Substitutions in a nanobody against YabP

The target was the bacterial sporulation protein YabP.

Target sequence: MEEKVRVKRPHRLNMEDRKRIDFTGITDVVSFDPVKVVLESDYGHITIKGEGLHVNRLSVEKGELDLDGRVDSVCYSEAGMKNKQDSFMSRLLR

Starting nanobody, numbered sequentially along its chain: QVQLQESGGGLVQAGGSLRLSCAASGSVDVGDQSGWYRQAPGKQREFVAISFGGDTVYAGSVKGRFTISRDNAKNTVYLQMNSLEPEDTAVYYCNVYEGMDSYWGQGTQVTVSA

Backbone model:
Amino acid sequence: MEEKVRVKRPHRLNMEDRKRIDFTGITDVVSFDPVKVVLESDYGHITIKGEGLHVNRLSVEKGELDLDGRVDSVCYSEAGMKNKQDSFMSRLLR
Amino acid sequence: QVQLQESGGGLVQAGGSLRLSCAASGSVDVGDQSGWYRQAPGKQREFVAISFGGDTVYAGSVKGRFTISRDNAKNTVYLQMNSLEPEDTAVYYCNVYEGMDSYWGQGTQVTVSA
Repeated sequence: MEEKVRVKRPHRLNMEDRKRIDFTGITDVVSFDPVKVVLESDYGHITIKGEGLHVNRLSVEKGELDLDGRVDSVCYSEAGMKNKQDSFMSRLLR
Repeated sequence: QVQLQESGGGLVQAGGSLRLSCAASGSVDVGDQSGWYRQAPGKQREFVAISFGGDTVYAGSVKGRFTISRDNAKNTVYLQMNSLEPEDTAVYYCNVYEGMDSYWGQGTQVTVSA
């Protein structure tokens, strides 16, 4: 009865020298290419752009992904998430 | 000289199945990161499936229909494609990393007719 609240998977990002970027809380791999990797998390889509991006370590069970390669940008977006319209409509700011 | 050789492509009706093979030469090992990518005419190449160690990930459009596997004794990566759709029509490429080196096959055509 107490499981009606969905537990979001904790998400962390660590980057070293723009040559390695490590993630936890990854729920899916949307796109994987040496110049562009798109990941899904409970906190949005993550787009990593760079060069020579490839897997250093992967654990699907733990939702962990470590990438090697040159990292040029990391960008979060809501592209894979539904937005609730009630946050604006229900505000009813008077 | 080609280091990776794909085979198993061809023409199949929608709903059908194909199995692709990618045989690596003895100088290239499929053991670390292996994967399949595809490119349809006029589109950018997209990943289909990646295997690293015992873990696998799939593109959302093929999840549940395609299965990547490998046979280390034969140094071969496979892609089993079930429930094929016309949108799966593309040239399929095998990709293998060995350490920091990346290898690509020449591609095999898969055509799915309605």

All structures and outcomes here were computed rather than measured, so every effect on binding is a prediction.

The first mutant combined D55S and Y58D in the nanobody's CDR2, and was predicted to bind worse than the starting sequence. Asp55 had rested against Leu58 and Val60 of YabP, while Tyr58 had only grazed the target's Val29. The mutant could not be placed reliably on the target, so its new contacts were unknown, and either substitution could have been responsible.

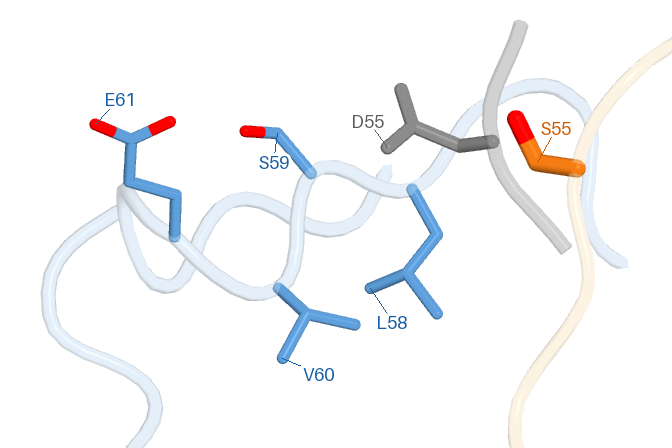
D55S near YabP Leu58, Ser59, Val60 and Glu61, with the old side chain in gray, the new one in orange and target residues in blue. Each close-up shows one of several predicted models, with close polar atoms joined by dashes; a bond that most other predictions lack is treated as absent in the text.

Q33R in CDR1 was paired with F52L in CDR2, and predicted binding was reduced. Gln33 had made a hydrogen bond to the backbone of YabP Val55, and Phe52 had lain along the target strand from Val55 to Leu58. No trustworthy arrangement emerged for the mutant. The longer, charged arginine may have been unable to reproduce the glutamine's bond, although its effect was not separated from the leucine's.

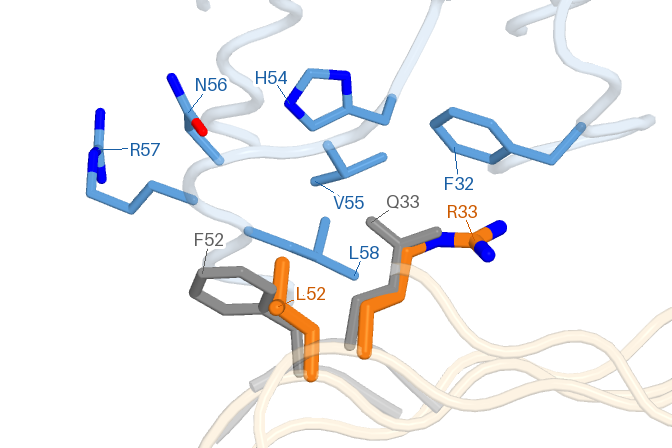
F52L and Q33R beside YabP Phe32 and the stretch from His54 to Leu58.

The single substitution I50L in CDR2 was predicted to be harmful. Ile50 had sat against YabP Phe32, and with leucine there the binding mode became uncertain. The two side chains are equal in size and similarly hydrophobic but branch at different carbons, which suggested that shape mattered beside this aromatic ring.

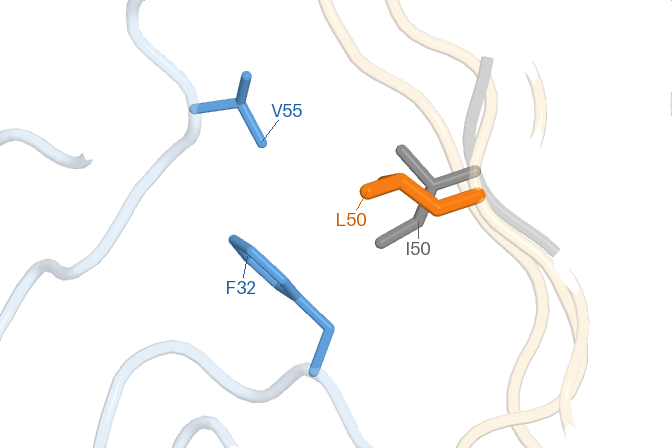
I50L with Phe32 and Val55 of the target.

A mutant carrying F52V and T56S, both in CDR2, was predicted to bind better. Val52 kept the phenylalanine's contacts with YabP Val55, Arg57 and Leu58, giving up the one with Asn56. Position 56 of the nanobody stayed peripheral, with serine brushing the target's Leu58 as well as Val60. A compact hydrophobic group may have fitted the strand more easily than a ring, though the gain belonged to the pair. This mutant became the parent sequence, on which further substitutions were made.

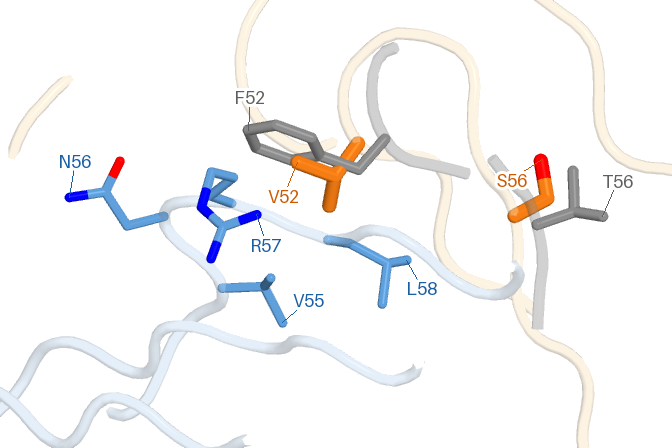
F52V and T56S alongside YabP Val55, Asn56, Arg57 and Leu58.

With D55T alone, predicted affinity fell. In the parent sequence, Asp55 had lain against Leu58, Ser59 and Val60 of YabP, where a strand gives way to a helix. The threonine mutant had no dependable placement. Losing the charge or adding a branch close to the backbone could each have disturbed the fit.

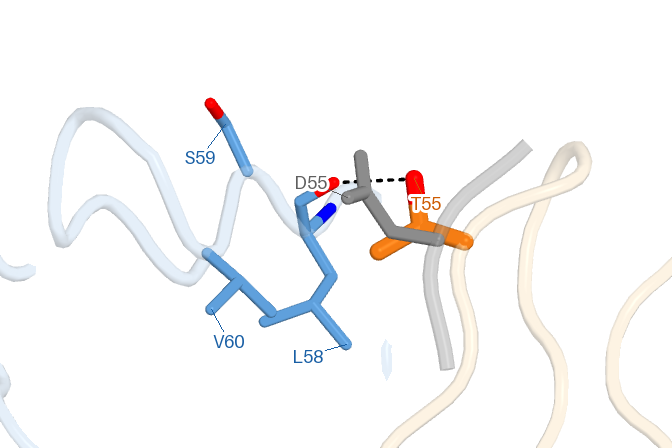
D55T next to target residues Leu58, Ser59 and Val60.

E98H and S102N were introduced together in CDR3, and predicted binding was improved. Asn102 reached Pro34 in a YabP loop, whereas the serine had had no lasting partner. Neither residue at nanobody position 98 engaged the target steadily. Elsewhere, Met100 lost its contact with YabP His54, and Gln33 stopped leaning on YabP Val55 but kept the hydrogen bond. The new proline contact was a plausible but unproven source of the gain, and both substitutions were carried forward.

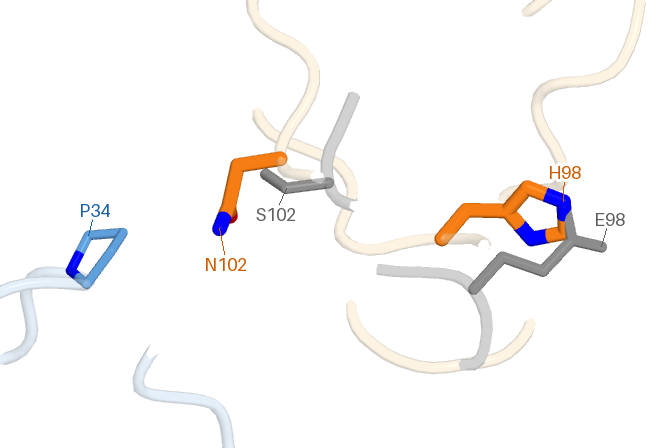
S102N and E98H with Pro34 of YabP.

The mutant with S56D in CDR2 and Y97V in CDR3 was predicted to bind far more weakly. Ser56 had only skimmed YabP Leu58 and Val60, while Tyr97 had lain against the target's His54. Valine may have been too short to replace an aromatic ring there, and the added charge may also have cost something, but the modeled complex was too uncertain to tell.

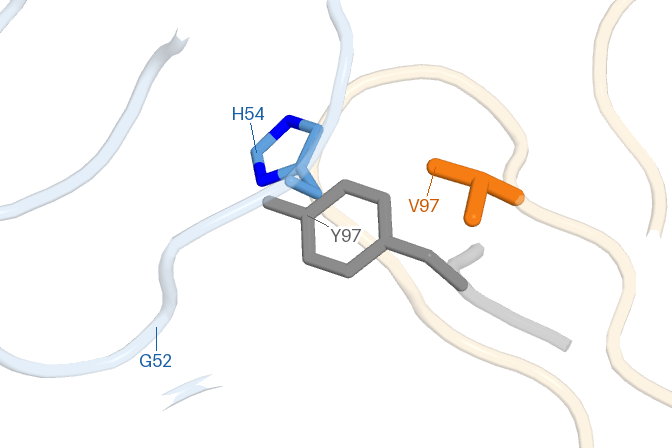
Y97V near YabP Gly52 and His54.

When Q33R, V52Y, D55H and V57M were combined, predicted affinity fell sharply. All four original residues had touched YabP: Gln33 at His54 and the Val55 backbone, Val52 at Val55 and Leu58, Asp55 at Leu58 and Val60, and Val57 at Val29 and Leu58. Every replacement was larger, so crowding was a reasonable guess, but there was no reliable structure in which to check it.

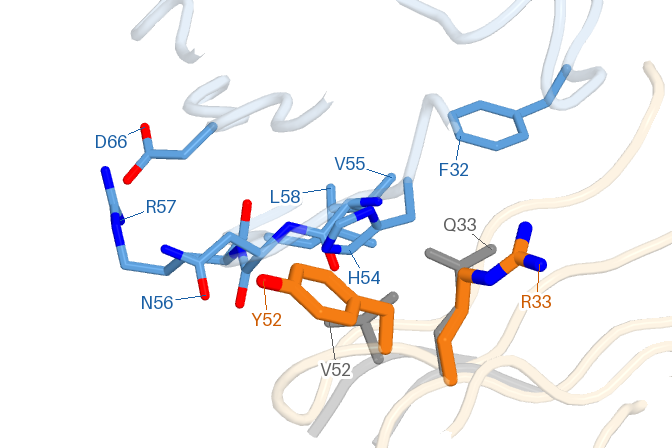
V52Y and Q33R, with the mutant laid onto the earlier design's pose, near YabP Phe32, His54 to Leu58 and Asp66.

Pairing S56D with Y97F was predicted to be harmful. Phe97 met YabP His54 as the tyrosine had, and Asp56 kept a faint contact with the target's Val60 while losing the one with Leu58. The penalty was smaller than when the same S56D had accompanied Y97V, which suggested that a ring suited position 97 better than valine did. The contacts did little to explain the remaining loss.

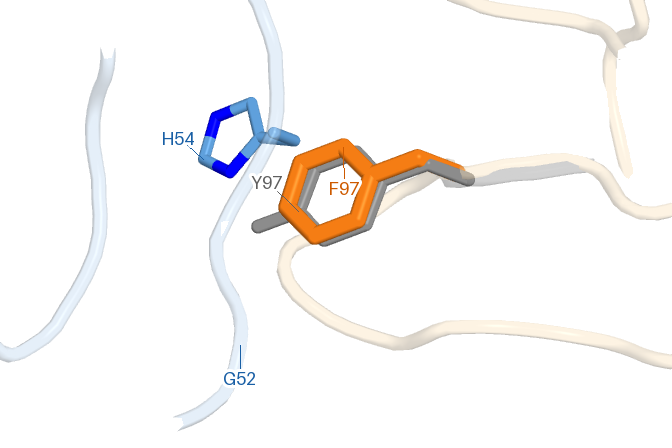
Y97F beside Gly52 and His54 of the target.

The D32G mutant, altered in CDR1, was predicted to bind more tightly. Neither aspartate nor glycine at this position held a contact with YabP. However, neighboring Gln33 gained one with the target's Phe32, and Asp55 gained a hydrogen bond to the backbone of the target's Val60. Removing a charge or freeing the backbone may have let the nanobody settle more closely. Gly32 joined the parent sequence.

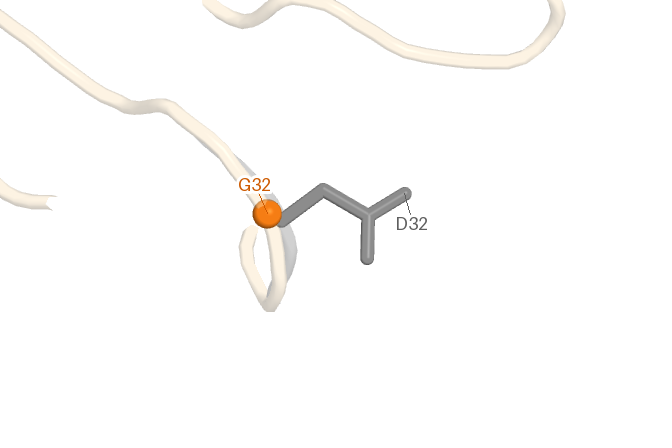
D32G, with no target residue close enough to be drawn.

S56N, V57F and Y58N in CDR2 were combined with Y97F, and predicted binding was greatly reduced. Val57 had touched YabP Val29 and Leu58, and phenylalanine reached Asp28 and Val60 as well. Nanobody positions 56 and 58 remained marginal, and Phe97 still met the target's His54. Wider contact therefore did not guarantee a better prediction. The ring at 57 may have been too bulky, though it was not tested alone.

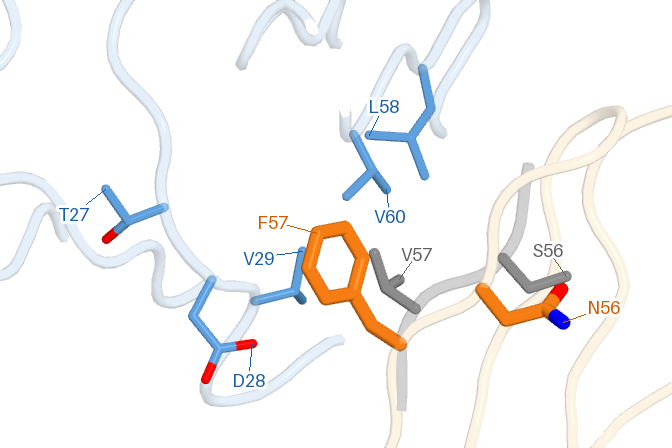
V57F and S56N among YabP Thr27, Asp28, Val29, Leu58 and Val60.

With G31S and S34V in CDR1 and Y97F and D101T in CDR3, predicted affinity rose. Phe97 preserved the contact with YabP His54, so that contact did not require the tyrosine hydroxyl. The other three positions had no persistent target partner before or after. The contacts left the gain unexplained, although effects on loop shape or charge were possible. All four substitutions entered the parent sequence.

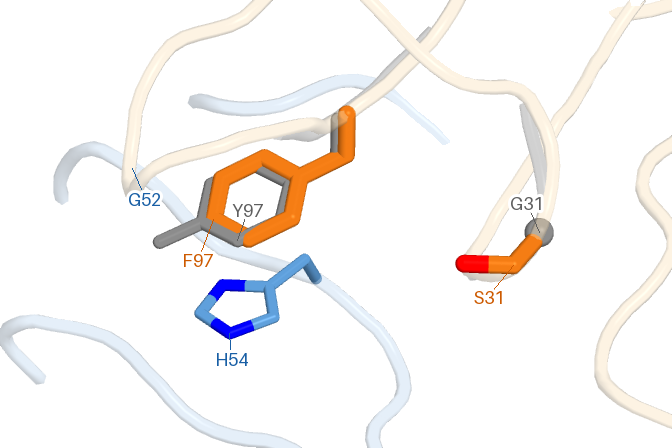
Y97F and G31S with target residues Gly52 and His54.

A mutant bearing I50V and V57G was predicted to bind much worse. Ile50 had pressed against YabP Phe32, but the shorter valine lost that contact and merely brushed Leu58. Val57 had covered the target's Val29 and Leu58, whereas glycine made only glancing contact with Leu58 and Val60. Together, the substitutions probably left hydrophobic surface poorly covered.

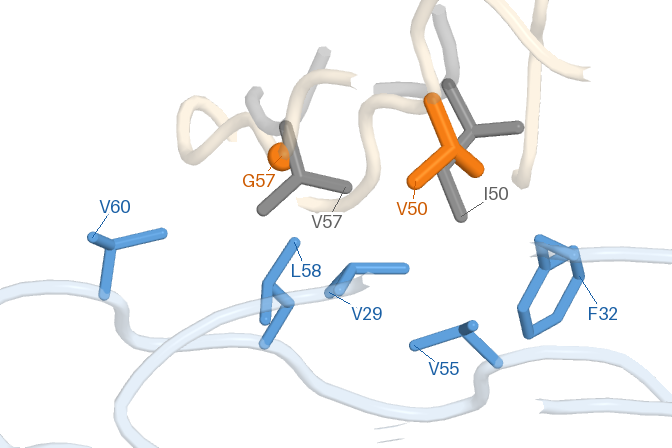
V57G and I50V near YabP Val29, Phe32, Val55, Leu58 and Val60.

The CDR2 set V52F, D55A, S56M and Y58F was predicted to be harmful. Phe52 added YabP Asn56 to the valine's contacts with Val55 and Arg57. Ala55 retained only the target's Leu58, losing Ser59, Val60 and the backbone hydrogen bond. Met56 and Phe58 stayed at the fringe, and framework residue Phe47 lost contact with YabP Val30. Alanine's inability to form a side-chain hydrogen bond was one likely contributor.

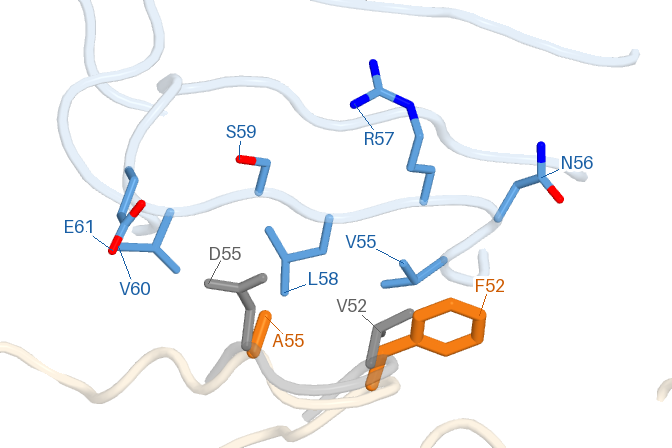
V52F and D55A along the YabP segment from Val55 to Glu61.

With V52T on its own, the nanobody was predicted to bind more weakly. Threonine kept the contact with YabP Val55 but exchanged Arg57 for Leu58, and the nanobody's Phe47 again lost the target's Val30. Threonine has nearly the shape of valine, with a hydroxyl in place of a methyl group, so the result pointed to a preference for a nonpolar side chain here.

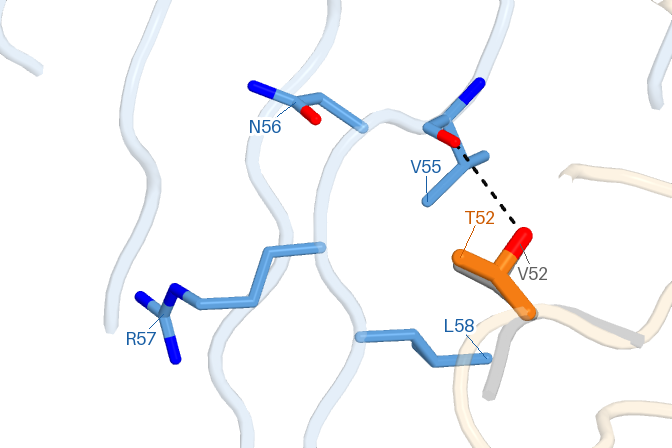
V52T facing Val55, Asn56, Arg57 and Leu58 of the target.

After the substitution D55F, predicted affinity fell steeply. The ring touched YabP Leu58, Ser59 and Val60, as aspartate had, and extended to Glu61. However, the hydrogen bond to the Val60 backbone disappeared, and the nanobody's Phe47 lost contact with the target's Val29. Exposed backbone amides near the start of a helix often favor a carboxylate, which may explain why extra hydrophobic surface was a poor exchange.

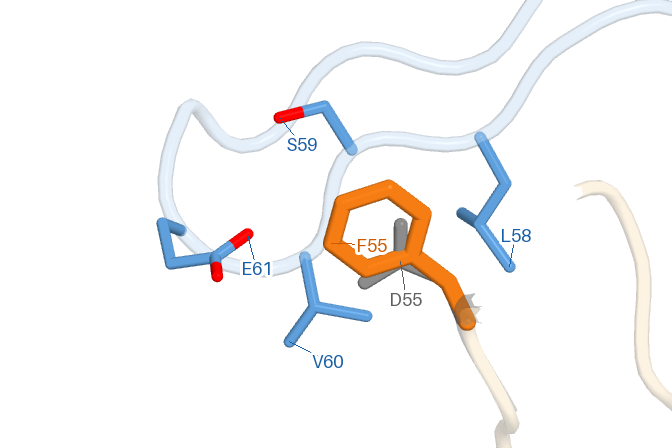
D55F, with the old binder laid onto the new pose, beside YabP Leu58, Ser59, Val60 and Glu61.

The combination of I50W and V52T was predicted to bind far worse. Ile50 had met YabP Phe32, and Val52 had met the target's Val55 and Arg57, but no credible binding mode was found for the mutant. Since V52T alone had cost less, tryptophan appeared to add a penalty of its own, perhaps by overfilling the space beside Phe32.

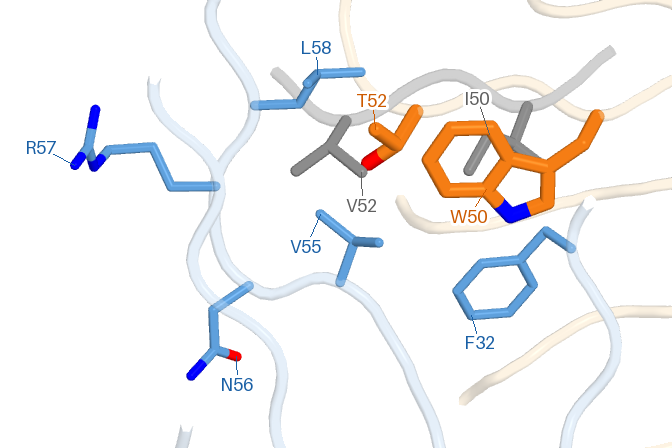
I50W and V52T with YabP Phe32 and Val55 to Leu58.

With S56G and N102H, predicted binding was essentially unchanged. Gly56 skimmed YabP Leu58 and Val60 just as serine had. His102 kept the asparagine's contact with the target's Pro34, and added one with Gly52 and a hydrogen bond to the Leu53 backbone. These additions either contributed little or were offset by the glycine, and the parent sequence was retained.

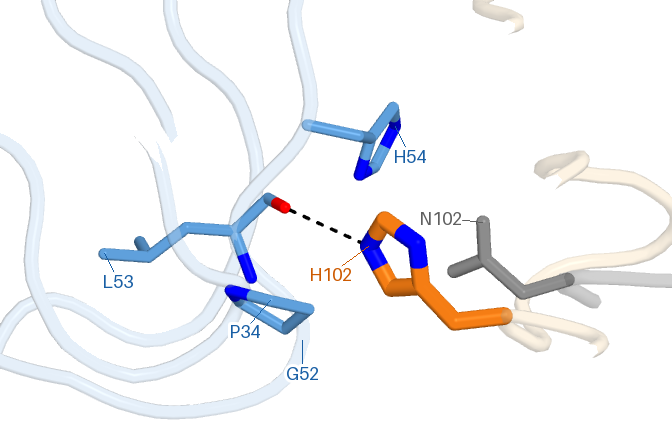
N102H near Pro34, Gly52, Leu53 and His54 of YabP.

The best design overall carried G31S, D32G, S34V, F52V, T56S, Y97F, E98H, D101T and S102N. It was predicted to bind far better than the starting nanobody, and its interface was modeled with confidence.

Final sequence: QVQLQESGGGLVQAGGSLRLSCAASGSVDVSGQVGWYRQAPGKQREFVAISVGGDSVYAGSVKGRFTISRDNAKNTVYLQMNSLEPEDTAVYYCNVFHGMTNYWGQGTQVTVSA

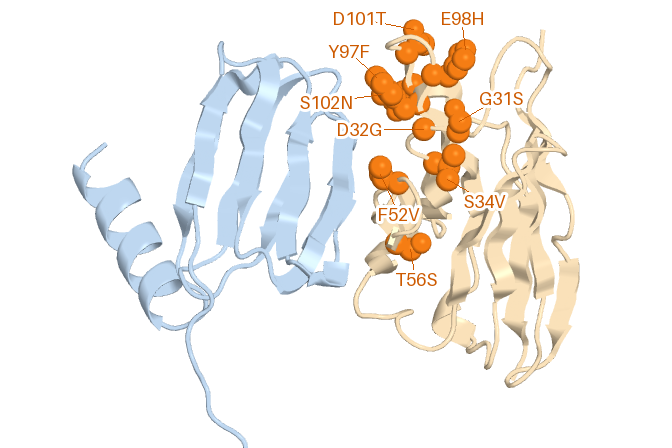
The whole final complex, with YabP in pale blue, the nanobody in pale orange and the side chains that differ from the start as orange spheres.

The predictions favored a binder that covered the hydrophobic residues of YabP's strands with closely fitting nonpolar side chains. Ile50 suited the target's Phe32, Val52 lay against its Val55 and Arg57, and Val57 covered its Val29 and Leu58, although position 57 was never varied alone. An aromatic ring at nanobody position 97 was preferred beside YabP His54, while either asparagine or histidine at 102 could reach the target's Pro34.

The favored design also anchored polar side chains to the target's backbone: Asp55 to Val60, Gln33 to Val55 and framework Tyr37 to Phe32. Of these, Asp55 had the clearest support from single substitutions. The framework, which was never varied, further contributed Phe47 across YabP Val29 to Phe32, Trp104 against YabP Pro34, and a salt bridge from Lys63 to YabP Asp28. Away from direct contact, glycine was favored over aspartate at nanobody position 32.

In the nanobody, the predictions argued against replacing Asp55, reshaping Ile50 or making position 52 polar. Less certainly, because these changes came only in combinations, they disfavored arginine at 33, aspartate at 56, and either enlarging or removing the side chain at 57. Overall, they rewarded a close fit and preserved backbone hydrogen bonds more consistently than added bulk.